Mutating a minibinder against RidA

The target is the bacterial enamine deaminase RidA.

Target sequence: MKEVIPEWMKPIYDAYHFAPAVIDGDYLRCSGMIGFRPDLSVPEEPTAQFTLAFENLRGLLQEAGLTFANVTEMTTYHVGLQAHLRAFAAVKDEFMPAPYAAWTAVGISELAAPGALVEIQVTARMA

Starting binder sequence: SLEFFKEFARRARSKFGYGVRAVVDKGKPYVILNAENVLSFVSSIEELEEVLKELAKKYPESEQVKALVEAFNEARKQ

A model of the two together, with the target as the first chain:
């Protein structure tokens, strides 16, 4: 397996000891991504946070030479799922047009990062 | 301001197609900029200009960065 570590995630890799993604044969297996700023804080406003989560995920995919078109499966973990799902889905549609990946969305009590409302975990097919 | 950030984002997306979004957080406008896998979350026109200068210096041949600079200059005109 080969670790995929964007430069901007190196501090997280060094501190928390997980790979942002790994290349496992024909697949890129990604750790969950949240909407953190470069200073690792999270925006309070849901739409800003969701947008940033997808831009962070785009950066991770780009590090592996991929785009959202390579994503085959996505699982999203939401704090306040019922309150936020519509807004999240609207943002998702801006990044992930048809053909769509398989998608599961689940509600949870909290995420590891303070203030995080969503964590996005994807698997992508290597080009 | 929010109107400037929205105009900049619109022009940038028209030229290159991704990597720029205008958002609001705590009632304050920001630009999320993802160019050459360099992510910025900027809150002022001055900061945006500075970020674009650094990107242009580091990536002088990037079509995306050229488009961003062009969009910024166009949005800045009256």
């Amino acid at each position: 397996m080969k670790e995929v570590i964007p430069e901007w995630m190196k501090p997280i890799y060094d501190a928390y000891h997980f790979a942002p993604a790994v290349i496992d044969g024909d697949y890129l297996r990604c750790s969950g991504m949240i909407g953190f700023r470069p200073d690792l804080s999270v925006p309070e406003e849901p739409t800003a946070q969701f947008t940033l989560a997808f831009e962070n995920l785009r950066g991770l995919l780009q590090e592996a030479g991929l785009t959202f078109a390579n994503v085959t499966e996505m699982t999203t973990y939401h704090v306040g799922l019922q309150a936020h799902l519509r807004a999240f889905a609207a943002v998702k549609d801006e990044f992930m047009p048809a053909p769509y990946a398989a998608w599961t969305a689940v509600g949870i009590s909290e995420l590891a990062a303070p203030g995080a409302l969503v964590e996005i975990q994807v698997t992508a097919r290597m080009a | 301001s929010l109107e400037f950030f929205k105009e900049f984002a619109r022009r940038a997306r028209s030229k290159f197609g991704y990597g720029v979004r205008a958002v609001v957080d705590k009632g304050k406008p920001y630009v999320i900029l993802n160019a050459e896998n360099v992510l910025s979350f900027v809150s002022s026109i001055e900061e945006l200009e500075e970020v674009l200068k650094e990107l242009a210096k580091k990536y002088p041949e990037s079509e995306q960065v050229k488009a961003l600079v062009e969009a910024f200059n166009e949005a800045r005109k009256q």

All structures and changes in binding described here are computed predictions, not laboratory measurements.

Round 1. What does N34R+F41Y do to the starting binder? Its Asn34, on strand 2, hydrogen-bonds to target Glu55, and its Phe41, on strand 3, rests against target Arg37, Pro43 and Leu52.

Prediction: The variant is expected to be a much stronger binder and becomes the baseline. Arg34 keeps the bond to the target's Glu55 backbone, hydrogen-bonds to Asn56 and reaches Trp8 and Gly59, while Tyr41 keeps the old ring's partners. Arginine's reach may help, though neither mutation is tested alone.

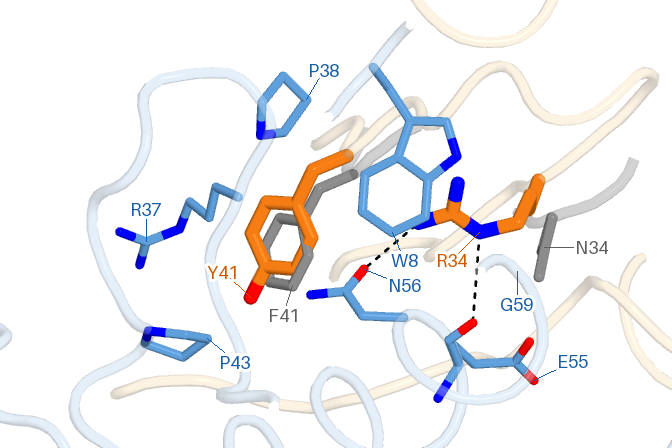
F41Y+N34R, with old side chains gray, new ones orange and target residues, including Trp8, Arg37 and Asn56, blue. Only one of the repeated predictions is pictured each time, with dashes for its possible hydrogen bonds; the discussion ignores those that don't recur across predictions.

Round 2. How does F16Y+R21H+S40A compare? Binder Arg21, on strand 1, lies against target Thr51 and Phe95 and forms salt bridges with Glu55 and Glu94. Binder Phe16, in helix 1, has no lasting target contact, and Ser40 only grazes target Pro38.

Prediction: A stronger binder is expected, and all three mutations carry forward. Tyr16 and Ala40 make no steady contact. His21 stays against target Thr51 and Phe95, hydrogen-bonds to Glu55 and loses Glu94. Binder Arg34 now forms a salt bridge with target Glu55, despite nearing the positive Arg58, so removing Arg21 may relieve competition for that glutamate.

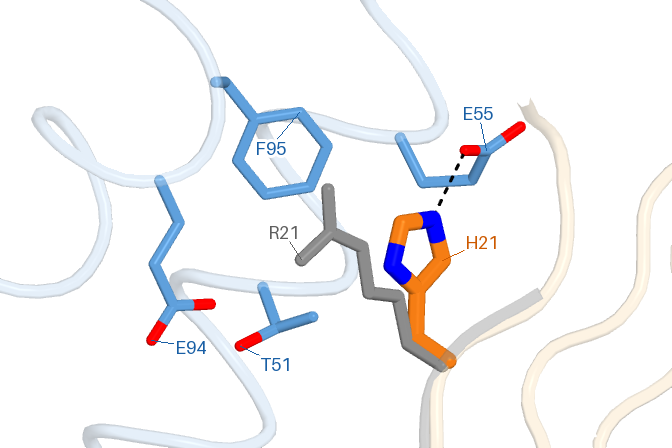
R21H beside target Thr51, Glu55, Glu94 and Phe95.

Round 3. What follows from R34Q+L39G+L68I? Binder Arg34 engages target Trp8, Glu55 and Asn56, and binder Leu39, on strand 3, meets target Arg37, Pro38 and Leu52. Leu68, in the binder's third helix, has no steady target partner.

Prediction: This is expected to be a much weaker binder, so the baseline stays. Gln34 merely leans on target Glu55, Gly39 brushes target Pro38, and Ile68 adds no contact. Losing both a charge pair and a hydrophobic side chain is the likely cost.

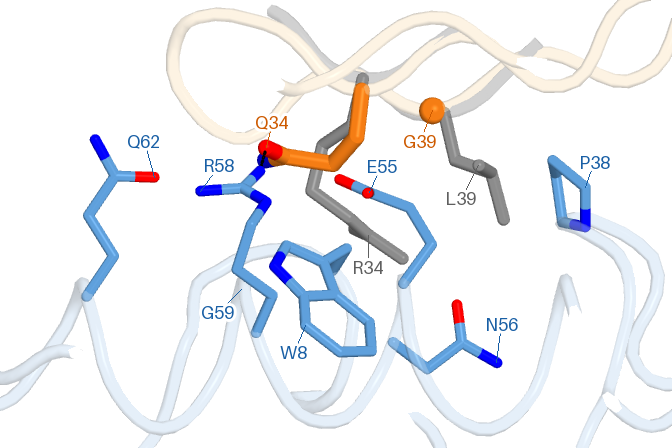
R34Q+L39G near target Trp8, Pro38, Glu55 and Asn56.

Round 4. What about S14A+L39F? Binder Ser14, in helix 1, makes no steady target contact, while Leu39 touches target Arg37, Pro38 and Leu52.

Prediction: The pair is expected to give a stronger binder and joins the baseline. Phe39 keeps leucine's partners and adds target Trp8 and Phe36. Since Ala14 gains no contact, the larger ring meeting these aromatic residues is the likelier explanation.

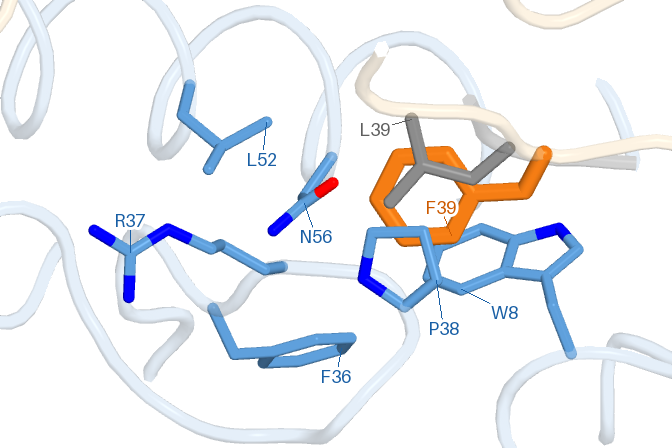
L39F among target Trp8, Phe36, Arg37, Pro38 and Leu52.

Round 5. How does D25E+Y41D fare? Binder Asp25, on strand 1, forms a salt bridge with target Arg37, rests on Pro43 and Glu45, and hydrogen-bonds to the backbone of Glu44 and Glu45. Binder Tyr41 covers target Arg37 and Pro38.

Prediction: A much weaker binder is expected, and it cannot be placed reliably on the target. Glutamate may be too long for the backbone bonds, and aspartate offers little of a ring's packing surface.

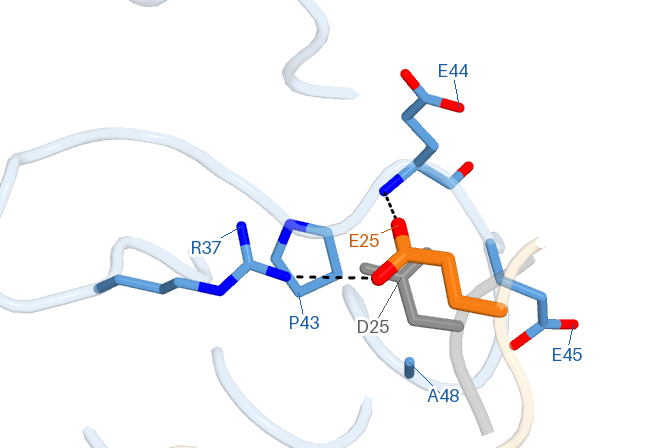
D25E by target Arg37, Pro43, Glu44 and Glu45.

Round 6. What happens with Y18E+G19Q? In this binder loop, Tyr18 lies against target Arg58 and Gln62, hydrogen-bonding to the latter, and Gly19 skims target Glu55 and Arg58.

Prediction: The result is expected to be a much weaker binder. Glu18 makes only a backbone hydrogen bond with target Arg58, and Gln19 hardly engages. An opposite charge near that arginine apparently cannot replace the ring, though losing glycine's flexibility may also matter.

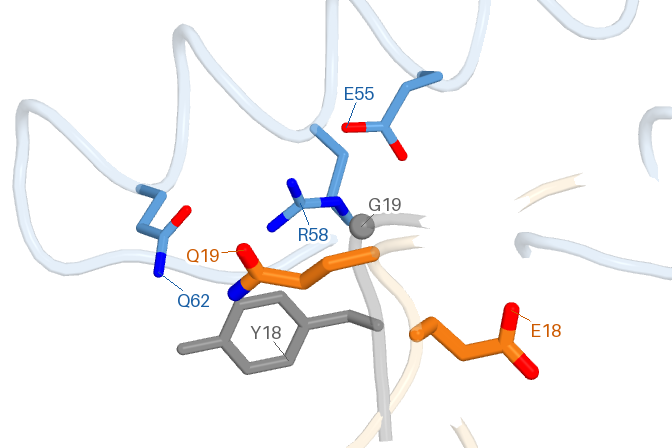
Y18E+G19Q facing target Glu55, Arg58 and Gln62.

Round 7. What do the tryptophans of Y18W+R34W bring? They replace binder Tyr18, which contacts target Arg58 and Gln62, and binder Arg34, which contacts target Trp8, Glu55 and Asn56.

Prediction: They are expected to make a much weaker binder. No dependable complex emerges, so crowding by the bulky rings and loss of arginine's charge are only possible causes.

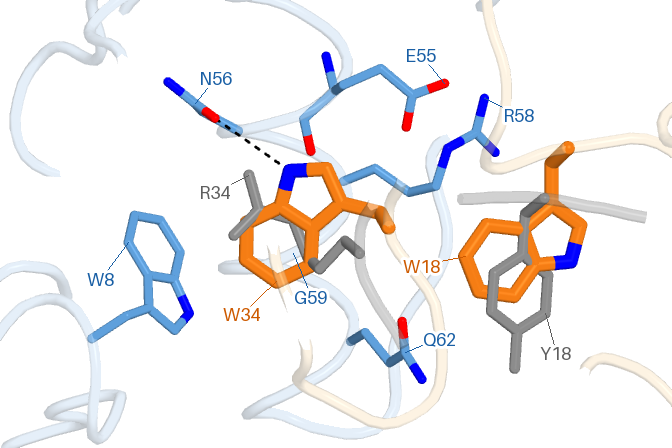
R34W+Y18W with target Trp8, Glu55, Arg58 and Gln62.

Round 8. How does D25L+R34M change things? Binder Asp25 and Arg34 form salt bridges with target Arg37 and Glu55, respectively.

Prediction: The expectation is a much weaker binder, with its position on the target uncertain. These hydrophobic side chains cannot supply the former salt bridges or side-chain hydrogen bonds, which plausibly explains the drop.

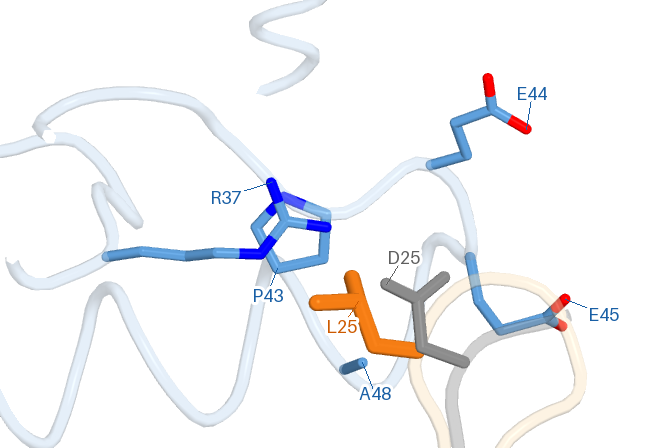
D25L, laid onto the earlier design's pose, near target Arg37, Glu44 and Glu45.

Round 9. What is the effect of H21Q+R34N? Binder His21 touches target Thr51, Glu55 and Phe95, while binder Arg34 spans target Trp8, Glu55 and Asn56.

Prediction: This design is expected to be a much weaker binder. Gln21 reproduces histidine's contacts, but Asn34 retains only target Trp8. That points toward position 34, where a short, neutral amide loses the salt bridge and hydrogen bond.

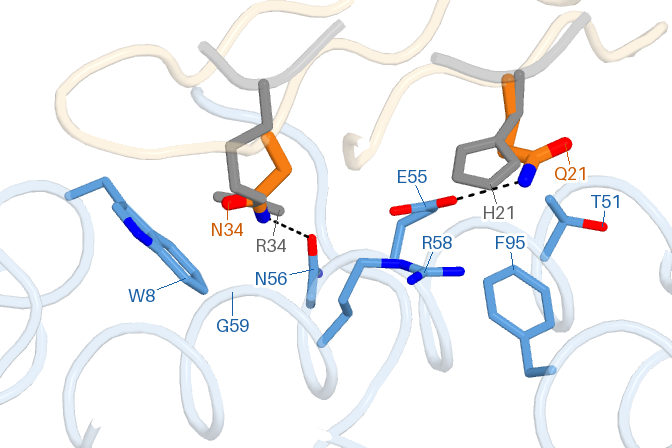
H21Q+R34N amid target Trp8, Thr51, Glu55, Asn56 and Phe95.

Round 10. Where does D25N+I32L+F39L lead? Binder Asp25 holds target Arg37 and the nearby loop backbone. Binder Ile32, on strand 2, sits on target Thr51, Leu52 and Glu55, and binder Phe39 fills the patch around target Trp8 and Phe36.

Prediction: It is expected to yield a much weaker binder, with no trustworthy bound arrangement. Lost charge, altered branching and a missing ring could each contribute.

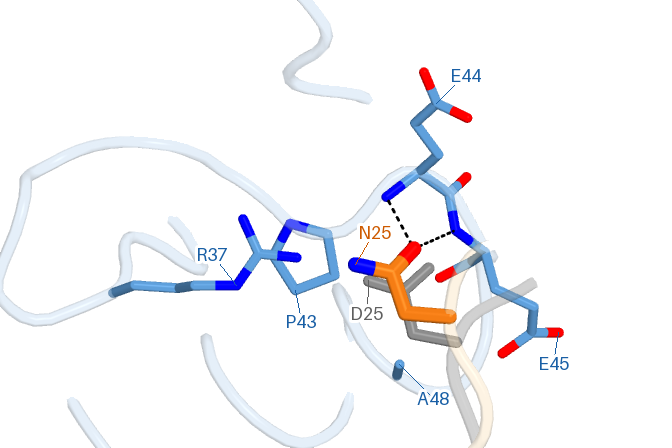
D25N next to target Arg37, Pro43, Glu44 and Glu45.

Round 11. What comes of G19S+F39L? Binder Gly19 lightly touches target Glu55 and Arg58, and binder Phe39 contacts target Trp8, Phe36, Arg37, Pro38 and Leu52.

Prediction: Relative to the baseline, a much weaker binder is expected. Ser19 hydrogen-bonds to target Glu55 and meets Arg58, but binder Tyr18 loses its hold on the target. Leu39 keeps only target Pro38 and Leu52. The lost aromatic packing seems to outweigh the new bond.

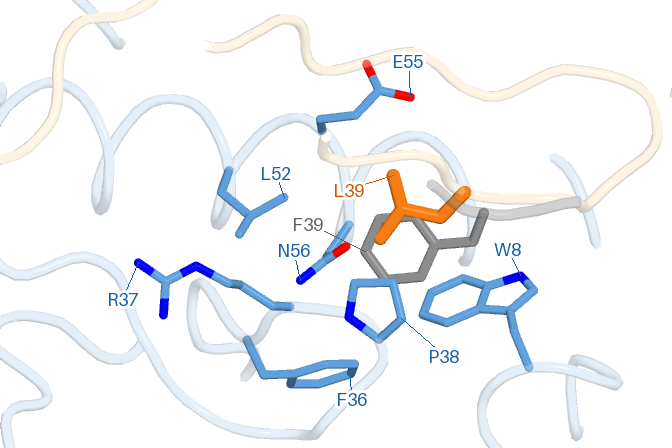
F39L beside target Trp8, Phe36, Pro38 and Leu52.

Round 12. How does Y18F+H21R perform? Binder Tyr18 hydrogen-bonds to target Gln62 and rests on Arg58, while binder His21 hydrogen-bonds to target Glu55.

Prediction: The variant is expected to be a much weaker binder. Phe18 has no lasting contact, suggesting that the hydroxyl helps seat the ring. Arg21 regains salt bridges with target Glu55 and Glu94, but binder Arg34 loses its own, consistent with the competition proposed in round 2.

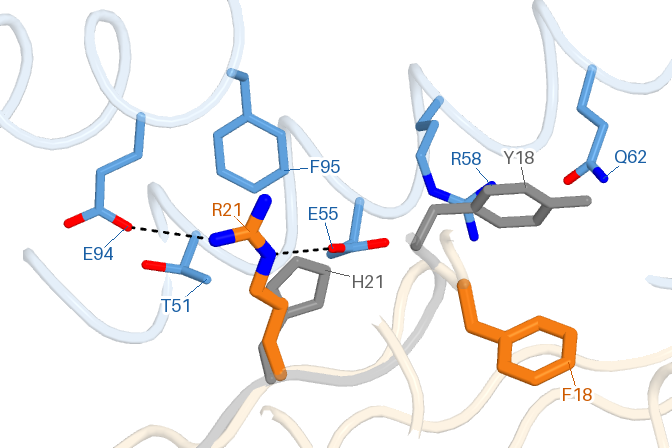
H21R+Y18F near target Glu55, Arg58, Gln62 and Glu94.

Round 13. What does Y16F+Y41V do? Binder Tyr16 has no steady target partner, whereas Tyr41 lies over target Arg37 and Pro38.

Prediction: A much weaker binder is the expected result, and its placement is unresolved. Valine may be too short to cover the target loop, although an indirect effect from binder position 16 remains possible.

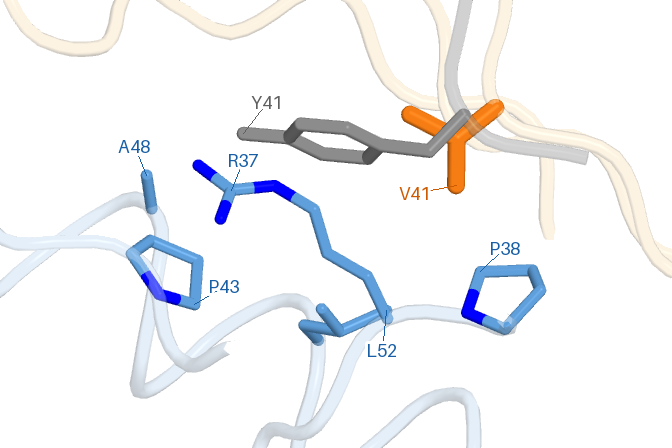
Y41V by target Arg37, Pro38 and Pro43.

Round 14. And H21F+F39L? Binder His21 sits against target Thr51 and Phe95 and hydrogen-bonds to Glu55, while binder Phe39 reaches the patch around target Trp8 and Phe36.

Prediction: Together they are expected to produce a much weaker binder. Phe21 keeps histidine's neighbors without the hydrogen bond, and Leu39 loses target Trp8, Phe36 and Arg37. Either loss could be responsible.

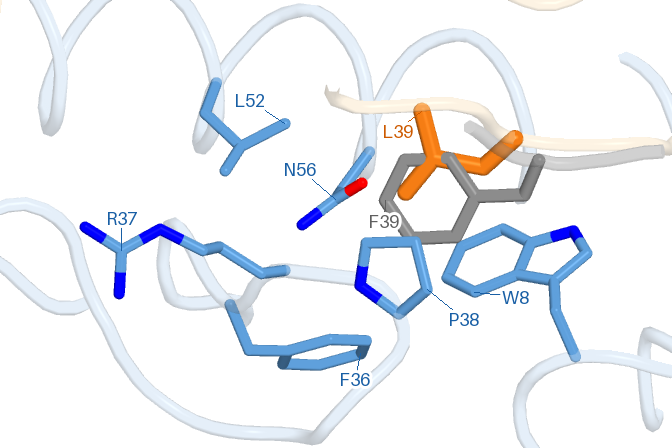
F39L with target Trp8, Phe36, Arg37 and Leu52.

Round 15. How does Y18F+F39W turn out? Binder Tyr18 contacts target Arg58 and Gln62, and binder Phe39 nestles among target Trp8, Phe36, Arg37, Pro38 and Leu52.

Prediction: Although both positions stay aromatic, this is expected to be a much weaker binder. Phe18 again disengages, Trp39 trades target Leu52 for Asn56, and binder Tyr41 loses target Pro38. Tryptophan may be oversized, but the missing hydroxyl could also account for the result.

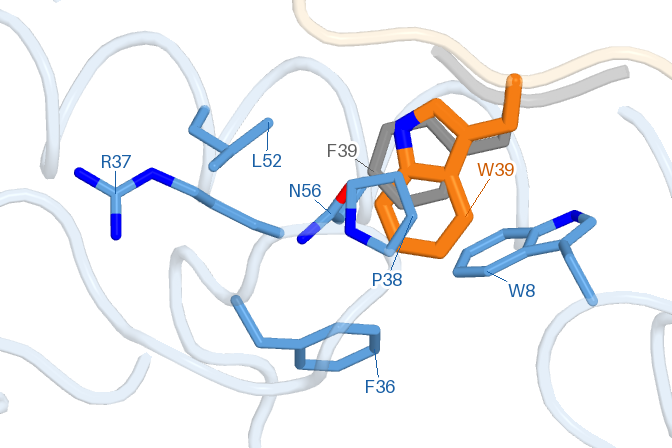
F39W among target Trp8, Phe36, Leu52 and Asn56.

Round 16. What results from V23E+F39Y+Y41V? Binder Val23, on strand 1, touches target Ala48 and Thr51, while binder Phe39 and Tyr41 share target Arg37 and Pro38.

Prediction: The combination is expected to be a much weaker binder and has no convincing fit to the target. Burying a charge at binder position 23 may be costly, but the three effects cannot be separated.

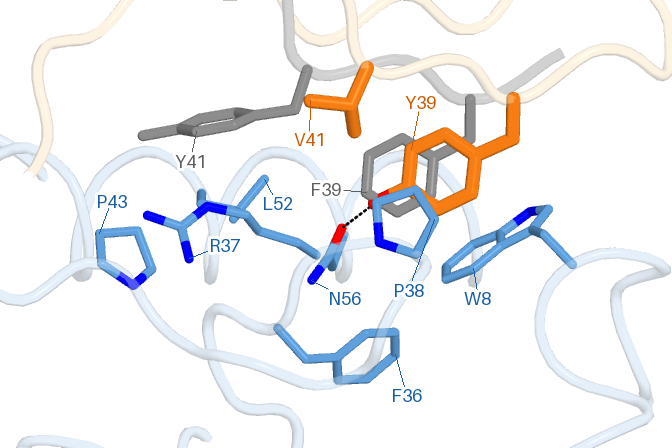
F39Y+Y41V facing target Trp8, Phe36, Arg37 and Pro38.

Round 17. What do the leucines of Y18L+Y41L change? Binder Tyr18 rests on target Arg58 and Gln62, and binder Tyr41 on target Arg37 and Pro38.

Prediction: A much weaker binder is expected, without a reliable complex to explain why. Hydrophobic bulk alone may be a poor substitute for tyrosine's flat ring and hydroxyl.

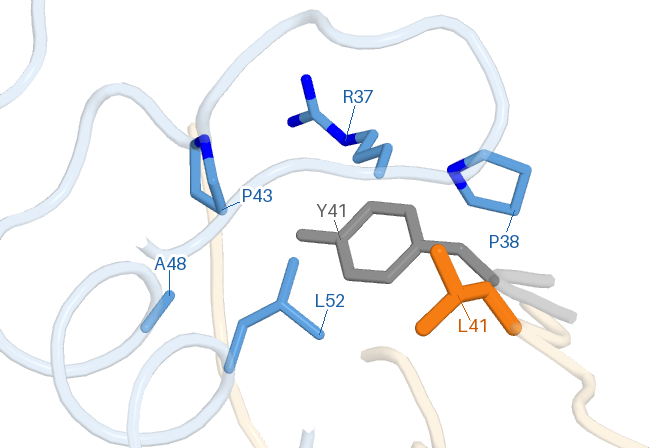
Y41L near target Arg37, Pro38 and Leu52.

The best design is the baseline from round 4, carrying S14A+F16Y+R21H+N34R+L39F+S40A+F41Y. It is expected to be a much stronger binder than the start, and its interface is predicted with confidence.

Final sequence: SLEFFKEFARRARAKYGYGVHAVVDKGKPYVILRAENVFAYVSSIEELEEVLKELAKKYPESEQVKALVEAFNEARKQ

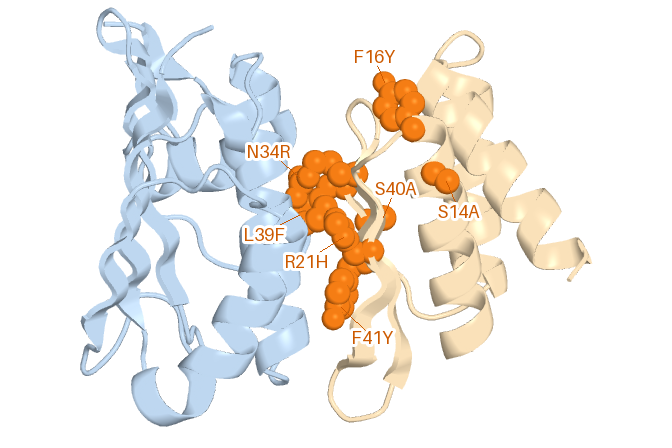
The whole final complex, with the target pale blue, the binder pale orange and side chains that differ from the start as orange spheres.

Against this target, the predictions favor aromatic packing alongside well-placed charges. They prefer binder Phe39 between target Trp8, Phe36 and Leu52, binder Tyr41 over target Arg37 and Pro38, and binder Tyr18 against target Arg58 and Gln62, with glycine next in the loop. The favored charges are binder Asp25, for target Arg37 and the loop backbone, and binder Arg34, for target Glu55 and Asn56, with binder His21 sharing that glutamate. Binder Val23 and Ile32 supply hydrophobic contact around target Thr51, and binder Lys26, never varied, pairs with target Glu44.

The predictions disfavor designs that replace binder Asp25 or Arg34, shrink the rings at 18, 39 or 41, or remove the hydroxyl at 18. Tryptophan at 18 or 39 and a rival arginine at 21 also appear in disfavored variants. Because every round combines mutations, these preferences for individual positions remain inferences.